Remodelling a minibinder against phosphoribosylglycinamide formyltransferase

The target, phosphoribosylglycinamide formyltransferase or a domain of it: MPHPIMFSDDDPLLAKVRKVALGFPEAFEKVSHGRPAFFVSKMFVMYGGSVRPQTKGADYVQYPRSIMVKVDESDRRALEQDRRFFYPAYLGPSGWLGLDLAATKKVDWNEVTELIDASYRLVAPRKLLLRLDEA

The starting binder, 79 residues long: DFFFELSPEAREELRELVDRLYERVAERRERVRAAFRARRPEMSEEERAAYRALMSVFRDLLRRLRDLYYRLMYPRQRQ

Modelled complex:
């Protein structure tokens, strides 16, 4: 089922997320479920996400300026205590969290890079991780 | 959560301490990375593996310090 496009190529936050994500070994982008998604073989970042509403029948809460990343189990508890993170619909049960990039005046791109790096390391094959480790 | 029971002053002091620790660890990591890059052609596989293990330790530590810093900065309200 095709999804409507849920992003703009003019989004300056997306431009920076692309720069970071595509800097990883063999990373490539494609649109998945109407959103920019970044892969090495498996997805490690999606730009934009949503949260399932608590009220039955209500609209999903949209976070169009966010990143969804896979999170190691050891990090989940700490990140869940940070109000900028949200539990994304669909991907949350699979160990993903979303960071709302619009939650603060300024984005810490070192933090974003480290979150993307951690997610990449959870899915990328070992040979690429060795290349990353010695870069 | 323990951090939501701290006074605002205690939280600010802890946040500042965590920030200083992060900066010092990050500076050391960069010195190690620079030393590796300067010596890479001469390093054995054992030495490169040791470097990768050390960088993994830095990565873990910096991640934990950053998570703590932002948890102190942007706490969720307690139920």
């Amino acid at each position: 089922m095709p999804h409507p496009i849920m992003f703009s190529d003019d989004d300056p936050l997306l431009a920076k997320v692309r720069k970071v994500a595509l800097g990883f070994p063999e990373a490539f982008e494609k649109v998945s479920h109407g959103r920019p998604a970044f892969f090495v073989s498996k997805m490690f970042v999606m730009y934009g996400g949503s949260v399932r509403p608590q009220t039955k029948g209500a609209d999903y809460v949209q976070y169009p300026r966010s990143i969804m990343v896979k999170v190691d189990e050891s990090d989940r508890r700490a990140l869940e205590q940070d109000r900028r993170f949200f539990y994304p619909a669909y991907l949350g049960p699979s160990g993903w969290l979303g960071l709302d990039l619009a939650a603060t005046k300024k984005v810490d791109w070192n933090e974003v890079t480290e979150l993307i790096d951690a997610s990449y390391r959870l899915v990328a094959p070992r040979k690429l991780l060795l290349r990353l480790d010695e870069a | 959560d323990f951090f939501f029971e701290l006074s605002p002053e205690a939280r600010e002091e802890l946040r500042e301490l965590v920030d200083r620790l992060y900066e010092r660890v990050a500076e050391r990591r960069e010195r190690v990375r620079a030393a590796f890059r300067a010596r890479r052609p001469e390093m054995s596989e054992e030495e490169r593996a040791a470097y990768r293990a050390l960088m993994s330790v830095f990565r873990d530590l910096l991640r934990r310090l950053r998570d703590l810093y932002y948890r102190l900065m942007y706490p969720r309200q307690r139920q």

The site was largely helical and rich in carboxylates. At one end, the target's Asp133 and Glu134 formed salt bridges with binder arginines 48, 52 and 59. In the middle, the binder's second helix lay across target Asp75, Leu79, Glu111 and Glu114. At the other end, binder Tyr74 and Arg76 met the target stretch from Glu80 to Phe85. All structures and effects described here were computed, and none was confirmed by experiment. Every replacement was made in the binder, on the running best.

1. Following Arg66→Gln, the complex was predicted to be far less stable. The arginine had packed against target Glu111 and Glu114, whereas the variant could not be placed reliably on the target. A shorter, neutral amide was perhaps a poor substitute for the long arginine side chain. The starting design remained the running best.

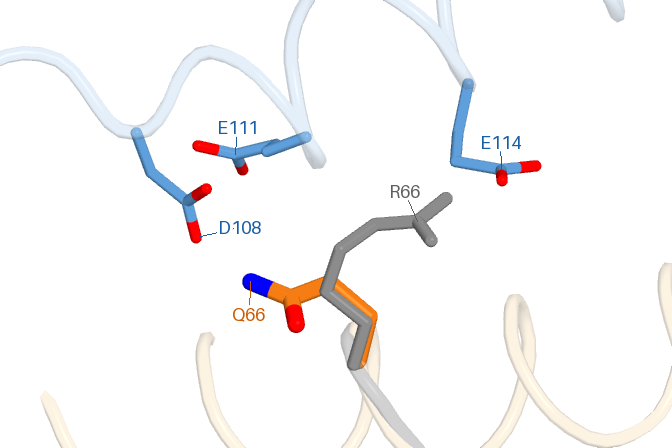
Arg66→Gln beside target Asp108, Glu111 and Glu114, with the old side chain gray, the new one orange and target residues blue. Only one of the repeated predictions is pictured each time, with dashes for its possible hydrogen bonds; the description keeps to bonds found in a majority of the models.

2. What Asp60→Thr, Arg66→Leu, Tyr70→Arg and Met73→Glu produced was much weaker predicted binding, with no dependable pose. Asp60 and Met73 had made little or no contact, but Tyr70 had packed on target Arg84, Asp108 and Glu111 and hydrogen-bonded to Asp108. Changing it together with Arg66 may have undermined that whole patch. The set was dropped.

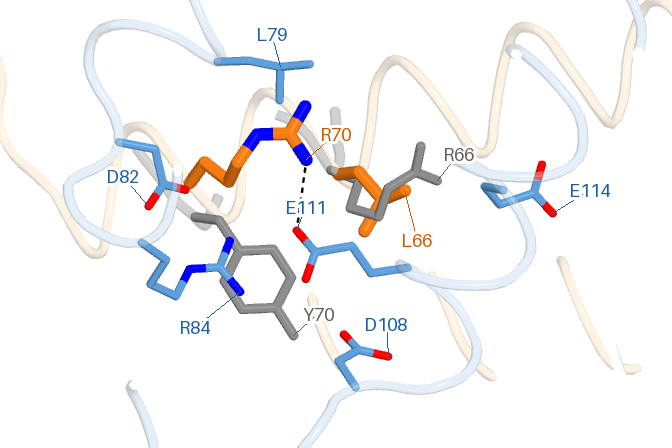
Tyr70→Arg and Arg66→Leu near target Arg84, Asp108, Glu111 and Glu114.

3. Asp1→Ser made the binder, by prediction, more potent at binding the target. Both residues merely grazed target Gln81, although binder Pro75 gained a backbone hydrogen bond to target Arg83. Removing a negative charge near an acidic surface may have helped, but the direct contacts did not explain the gain. This variant became the running best.

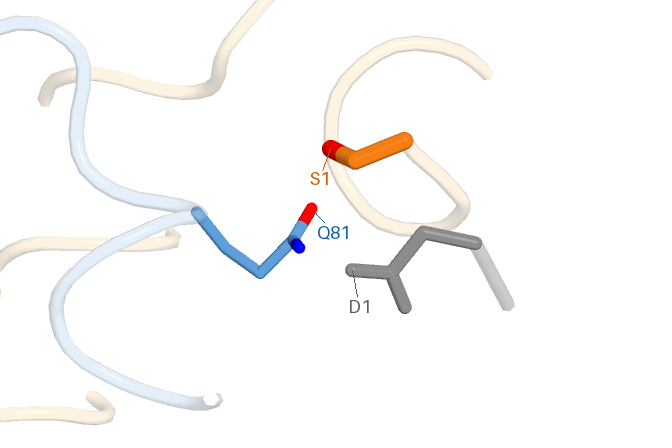
Asp1→Ser near target Gln81.

4. After Phe36→Trp, Arg59→Ala, Arg63→Asn and Tyr70→Pro, the modelled complex was much less stable. The binder adopted a different pose, with residue 36 moving from target Glu134 to Ser74, Ala59 lying on target Gln81, and Asn63 bonding to the backbone of target Gln81 and Arg83. The salt bridges from Arg59 to target Asp133 and from Arg63 to target Asp75 were gone. Pro70 made no lasting contact and probably strained its helix. None was kept.

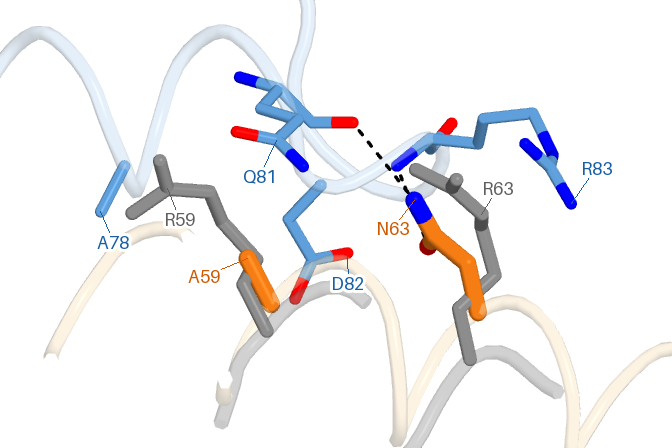
Arg63→Asn and Arg59→Ala with target Ala78, Gln81, Asp82 and Arg83.

5. Ser1→Asp, Arg28→Glu, Arg29→Phe and Met73→Arg produced far weaker predicted binding and were discarded. No reliable pose emerged, although none of the old residues had done more than brush the target. The set undid the serine replacement and made the binder more negative, which might disfavor an acidic site, but the contacts offered no explanation.

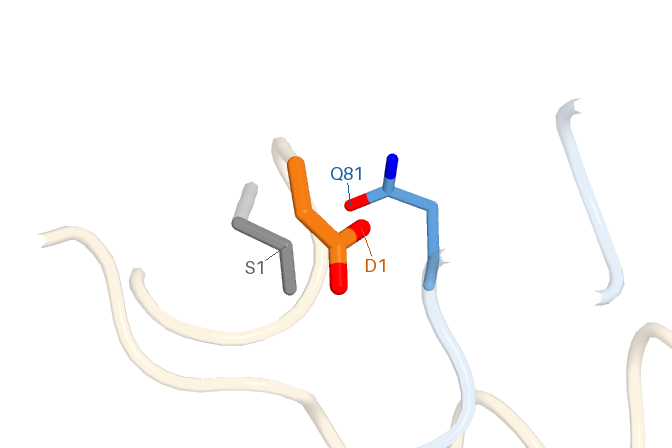
Ser1→Asp near target Gln81.

6. Phe36→Ser, Arg48→His, Arg64→Leu and Pro75→Leu left the binder much less potent in the prediction. Ser36 lost the ring's packing on target Glu134, His48 made a hydrogen bond to that glutamate in place of a salt bridge, and neither leucine held a contact. The pose shifted, and binder Arg37 let go of target Ala135 while Arg33 took it up. Loosening the grip around target Glu134 plausibly contributed. The running best stood.

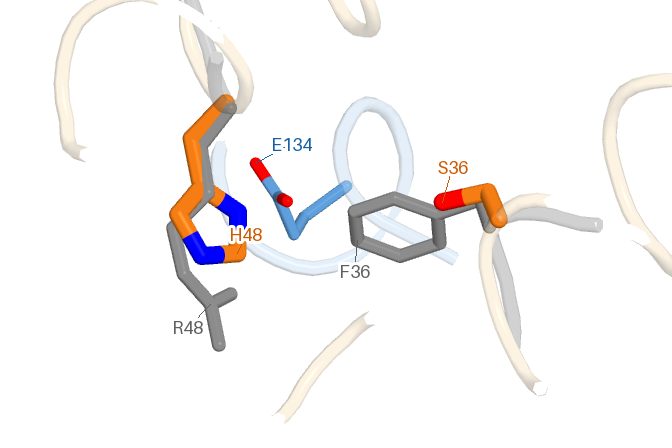
Arg48→His and Phe36→Ser at target Glu134.

7. Following Asp67→Ile, the complex was predicted to be less stable. The aspartate had packed on target Leu79, uncomfortably near the like charge of target Asp75. Isoleucine removed that repulsion and packed on target Asp75 and Ala78, but binder Tyr70 lost its hydrogen bond to target Asp108 and its packing on Arg84. In this background, the disturbance next door apparently outweighed the local benefit, and Asp67 stayed.

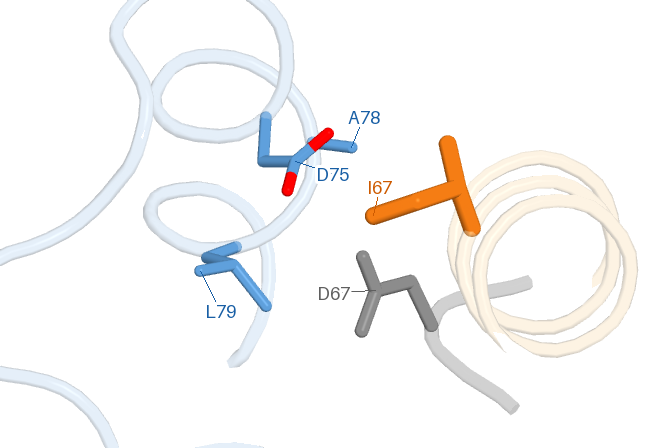
Asp67→Ile against target Asp75, Ala78 and Leu79.

8. What Tyr22→His, Arg52→Lys, Arg66→Leu and Pro75→Gln produced was far weaker computed binding, without a credible pose. In the running best, Tyr22 hydrogen-bonded to target Glu114, Arg66 formed a salt bridge with it, and Arg52 paired with target Glu134. Both ends of the contact along the helices were thus altered at once, so no single replacement could be blamed. All were dropped.

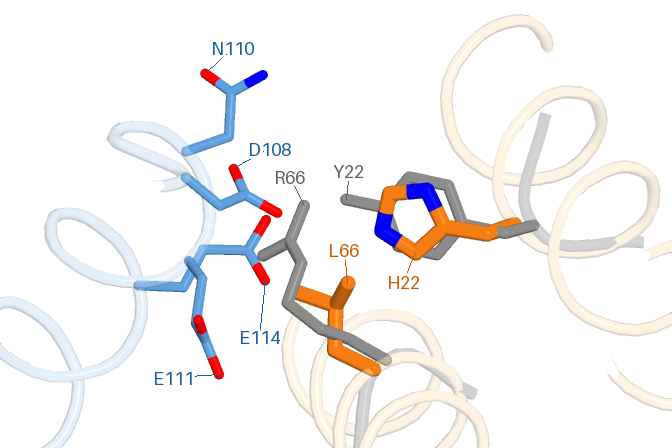
Arg66→Leu and Tyr22→His near target Asn110, Glu111 and Glu114.

9. Arg48→Lys, Arg59→Glu, Tyr70→His and Arg76→Thr rendered the binder far less potent by prediction, and it could not be positioned with confidence. Glu59 put an acid where arginine had paired with target Asp133. Threonine was also probably too short to reproduce Arg76's contacts, which included hydrogen bonds to the backbone of target Glu80 and Phe85. The running best was unchanged.

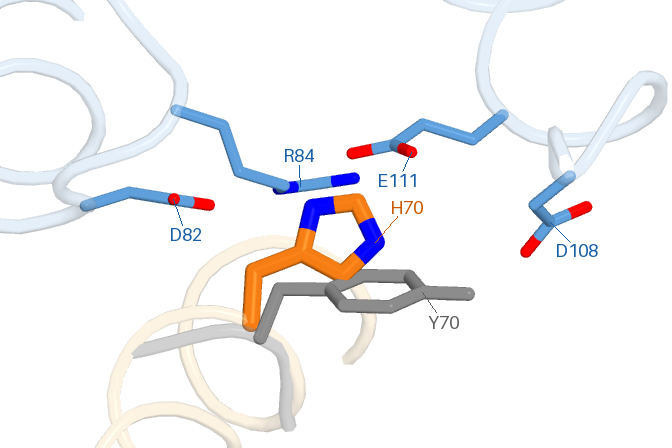
Tyr70→His near target Asp82, Arg84, Asp108 and Glu111.

10. With Arg37→Tyr, Arg40→Val, Asp67→Asn and Met73→Ser, the modelled complex was much less stable. Asn67 turned a charge conflict with target Asp75 into a hydrogen bond. However, the two arginines had bonded to the backbone of target Ala135 and Glu134, and of their successors only Val40 kept a contact, by packing. Binder Phe36 also left target Glu134. Releasing the target's C-terminal end may have been the main cost, and the variant was set aside.

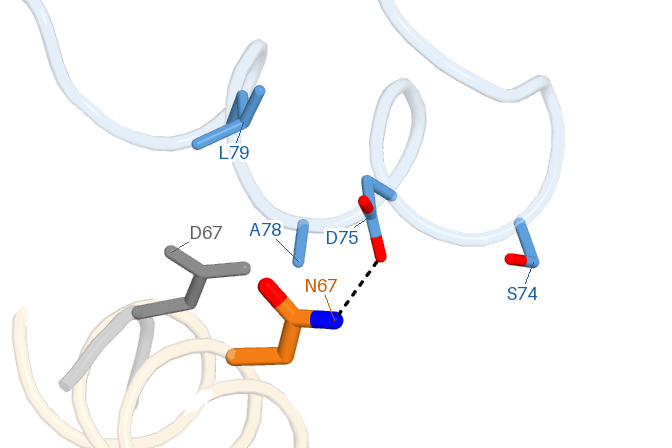
Asp67→Asn beside target Ser74, Asp75, Ala78 and Leu79.

11. Phe2→Glu produced much weaker predicted binding. Neither residue touched the target consistently, yet binder Arg71 lost its packing on target Ala78, and Arg76 its packing on target Arg83. The ring may have supported the binder's own structure, or the added negative charge may have been unwelcome; the contacts could not decide. Phe2 was retained.

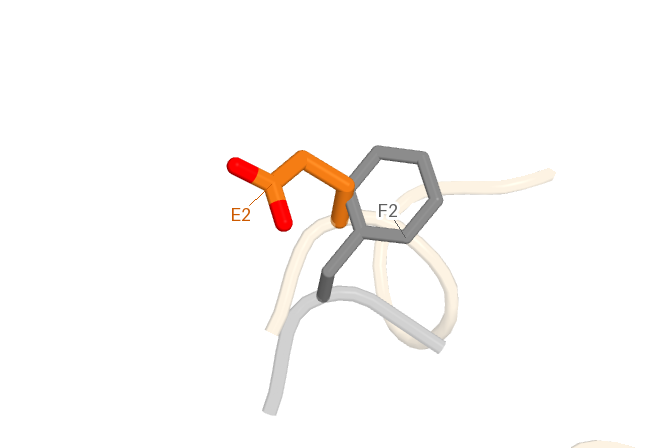
Phe2→Glu, with no target residue close enough to be drawn.

12. Arg48→Lys, Arg52→Gln, Asp67→His and Arg76→Lys left the binder about equally potent in the prediction. Both salt bridges to target Glu134 disappeared, with Gln52 packing only on target Asp133. Meanwhile, His67 packed on target Asp75 and Leu79, Lys76 preserved the bonds to target Glu80 and Gln81, and binder Arg64 gained a salt bridge to target Asp75. Gains and losses may have cancelled, and the running best stayed.

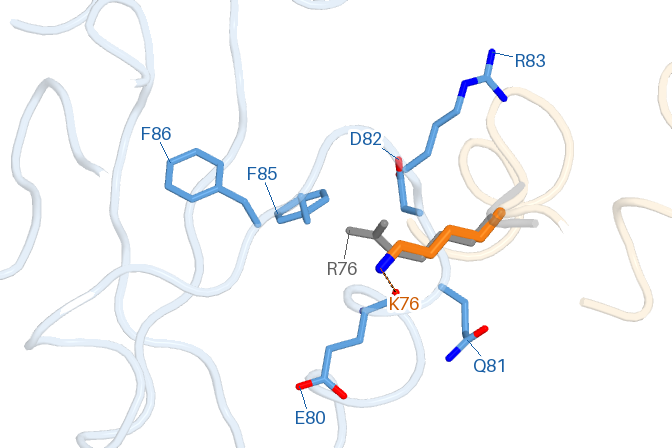
Arg76→Lys along target Glu80, Gln81, Asp82, Arg83 and Phe85.

13. Following Tyr70→Asn, Arg71→Ala, Met73→Arg and Pro75→Val, the predicted complex was about as stable as before. Asn70 traded the ring's contacts for a hydrogen bond to target Glu111, and Ala71 gave up packing on target Ala78, Gln81 and Asp82. A backbone bond to target Arg83 came from residue 73 instead of 75, and binder Arg64 paired with target Asp75. Tyr70 and Arg71 therefore seemed dispensable in this combination, but the variant was not adopted.

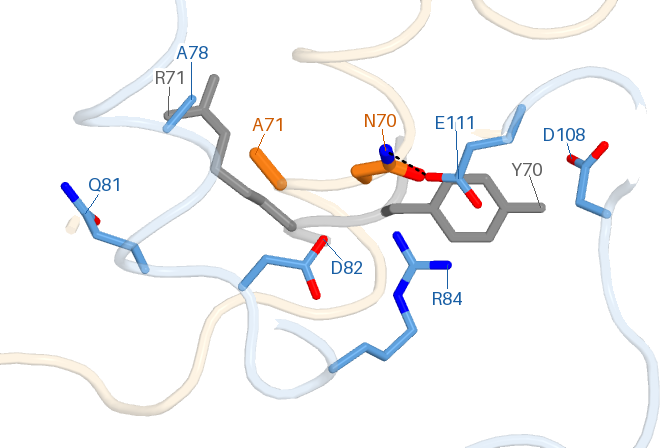
Tyr70→Asn and Arg71→Ala near target Ala78, Gln81, Arg84, Asp108 and Glu111.

14. What Arg63→Lys, Tyr70→Phe, Tyr74→Arg and Arg76→Leu produced was far weaker modelled binding, with no trustworthy pose. Phe70 lacked the hydroxyl for target Asp108, and Leu76 had no side-chain donor for the target backbone. Arg74 put a positive charge where tyrosine had packed on target Arg83, Arg84 and Thr104. Any of these could have contributed, and none was carried forward.

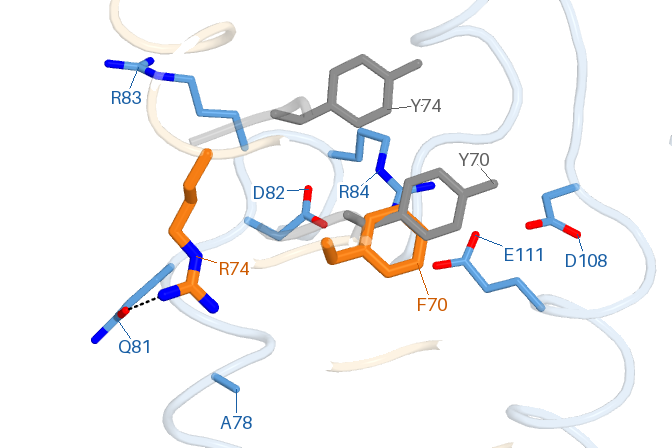
Tyr70→Phe and Tyr74→Arg near target Arg83, Arg84, Asp108 and Glu111.

15. Leu17→Arg, Tyr22→Arg, Arg66→Met and Asp67→Ile made the binder more potent by prediction. Met66 gave up the salt bridge to target Glu114 but packed on Glu111, Glu114 and Leu115, while Ile67 covered target Asp75, Ala78 and Leu79. Neither new arginine made a steady contact, so the bond from residue 22 to target Glu114 was lost. Binder Arg64 gained a hydrogen bond to target Ser74, and Tyr70, unlike with Ile67 alone, kept its contacts. The two nonpolar side chains may have fitted together over the target's leucines, or the added positive charge may have helped; the credit could not be divided. All four entered the running best.

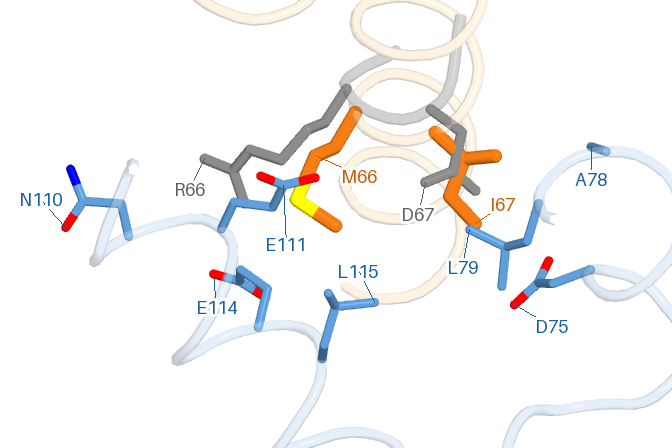
Arg66→Met and Asp67→Ile against target Asp75, Ala78, Leu79, Glu111, Glu114 and Leu115.

16. After Ser56→Asn, the computed stability of the complex was essentially unchanged. Serine had made no regular contact, and asparagine only just reached target Asp133, suggesting a peripheral position. Binder Arg63 regained packing on target Asp75 as Arg64 lost its bond to target Ser74. Ser56 stayed.

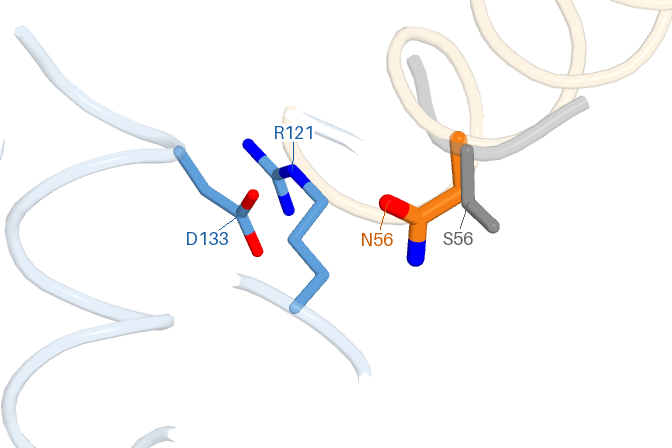
Ser56→Asn near target Arg121 and Asp133.

17. Arg52→Leu, Arg59→Lys, Ile67→Phe and Arg71→Tyr produced far weaker predicted binding, and no pose could be relied on. Leucine could not replace Arg52's salt bridge to target Glu134, and lysine may have paired less well with target Asp133. The two new rings might also have crowded the surface around target Ala78, where Ile67 and Arg71 had packed. The set was dropped.

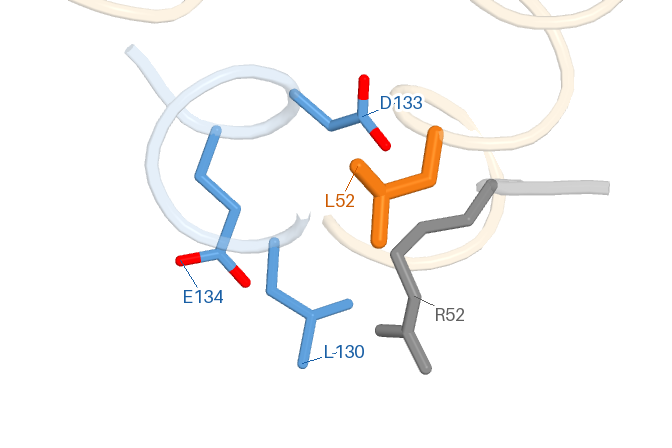
Arg52→Leu near target Leu130, Asp133 and Glu134.

18. Glu13→Arg left the binder's predicted potency about the same. Neither side chain engaged the target, and the only contact lost was that of binder Arg64 with target Ser74. Extra positive charge away from the interface was apparently not enough in itself, and Glu13 remained.

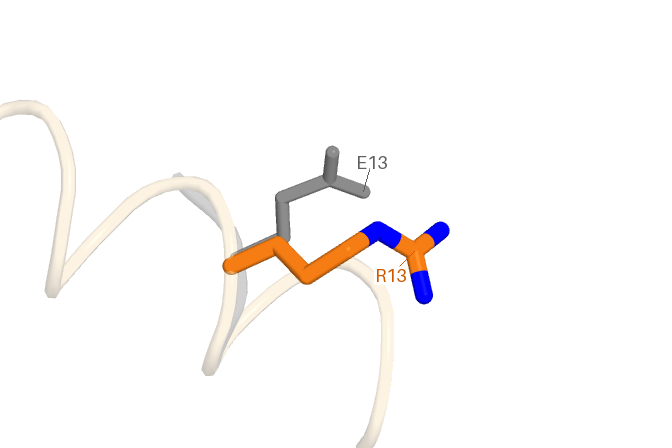
Glu13→Arg, with no target residue near enough to be shown.

19. Following Arg48→Met, Arg59→Asp, Ile67→Met and Arg76→Ile, the complex was predicted to be far less stable, with no well-defined pose. The set removed the arginines that had bonded to target Glu134, Asp133 and the backbone at Glu80 and Phe85, and changed the packing residue over target Leu79. Asp59 probably repelled target Asp133 as well. It was not kept.

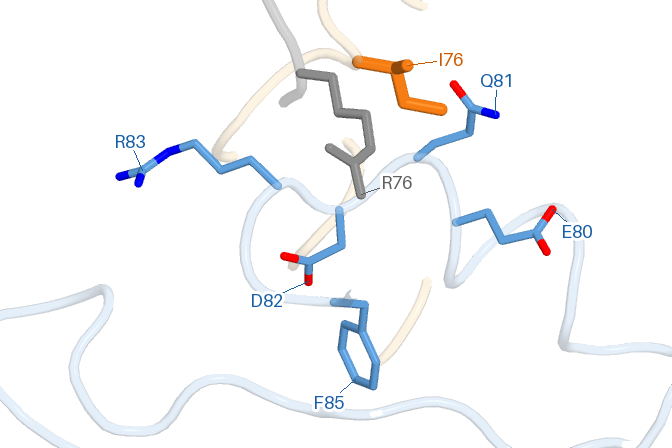
Arg76→Ile near target Glu80, Gln81, Arg83 and Phe85.

The overall best was variant 15, carrying Asp1→Ser, Leu17→Arg, Tyr22→Arg, Arg66→Met and Asp67→Ile. It was predicted to bind better than the starting design, with a confidently modelled interface.

Its sequence: SFFFELSPEAREELRERVDRLRERVAERRERVRAAFRARRPEMSEEERAAYRALMSVFRDLLRRLMILYYRLMYPRQRQ

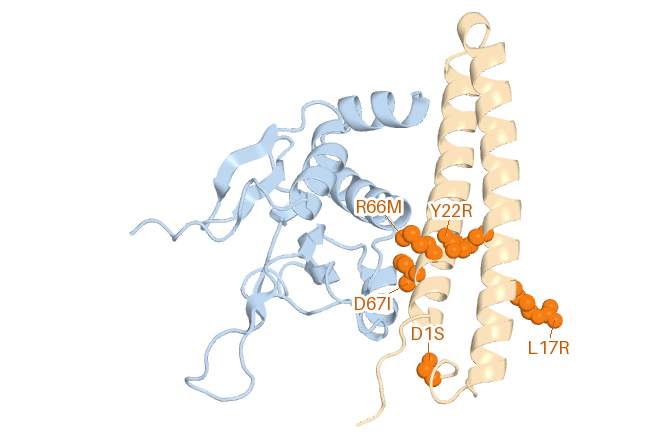
The whole final complex, with the target pale blue, the binder pale orange and side chains that differ from the start as orange spheres.

The predictions favored a binder with a nonpolar centre flanked by basic side chains and hydrogen-bond donors. In the centre, Met66 reached target Leu115 and Ile67 covered target Ala78 and Leu79. They were favored only as part of a set that included Arg17 and Arg22: Ile67 alone was unfavorable, and Gln66 alone strongly so.

Toward the target's C-terminal end, the predictions favored keeping Phe36, Arg37 and Arg40 around target Glu134 and Ala135, and Arg59 opposite target Asp133, with Arg63 facing target Asp75 nearer the centre. Every variant that changed one of these fared much worse, though always with other replacements present. At the opposite end, they favored aromatic Tyr74 against target Arg83 and Arg84, and a long basic residue at 76, arginine or possibly lysine, bonding to the target backbone. Arg48, Arg52, Tyr70 and Arg71 made good contacts but could be exchanged in certain combinations without a net predicted loss.

The changes to avoid, on these predictions, were acids at binder positions 1, 2 and 59, short or nonpolar side chains at 76, and the removal of several anchoring contacts at once with nothing gained in their place.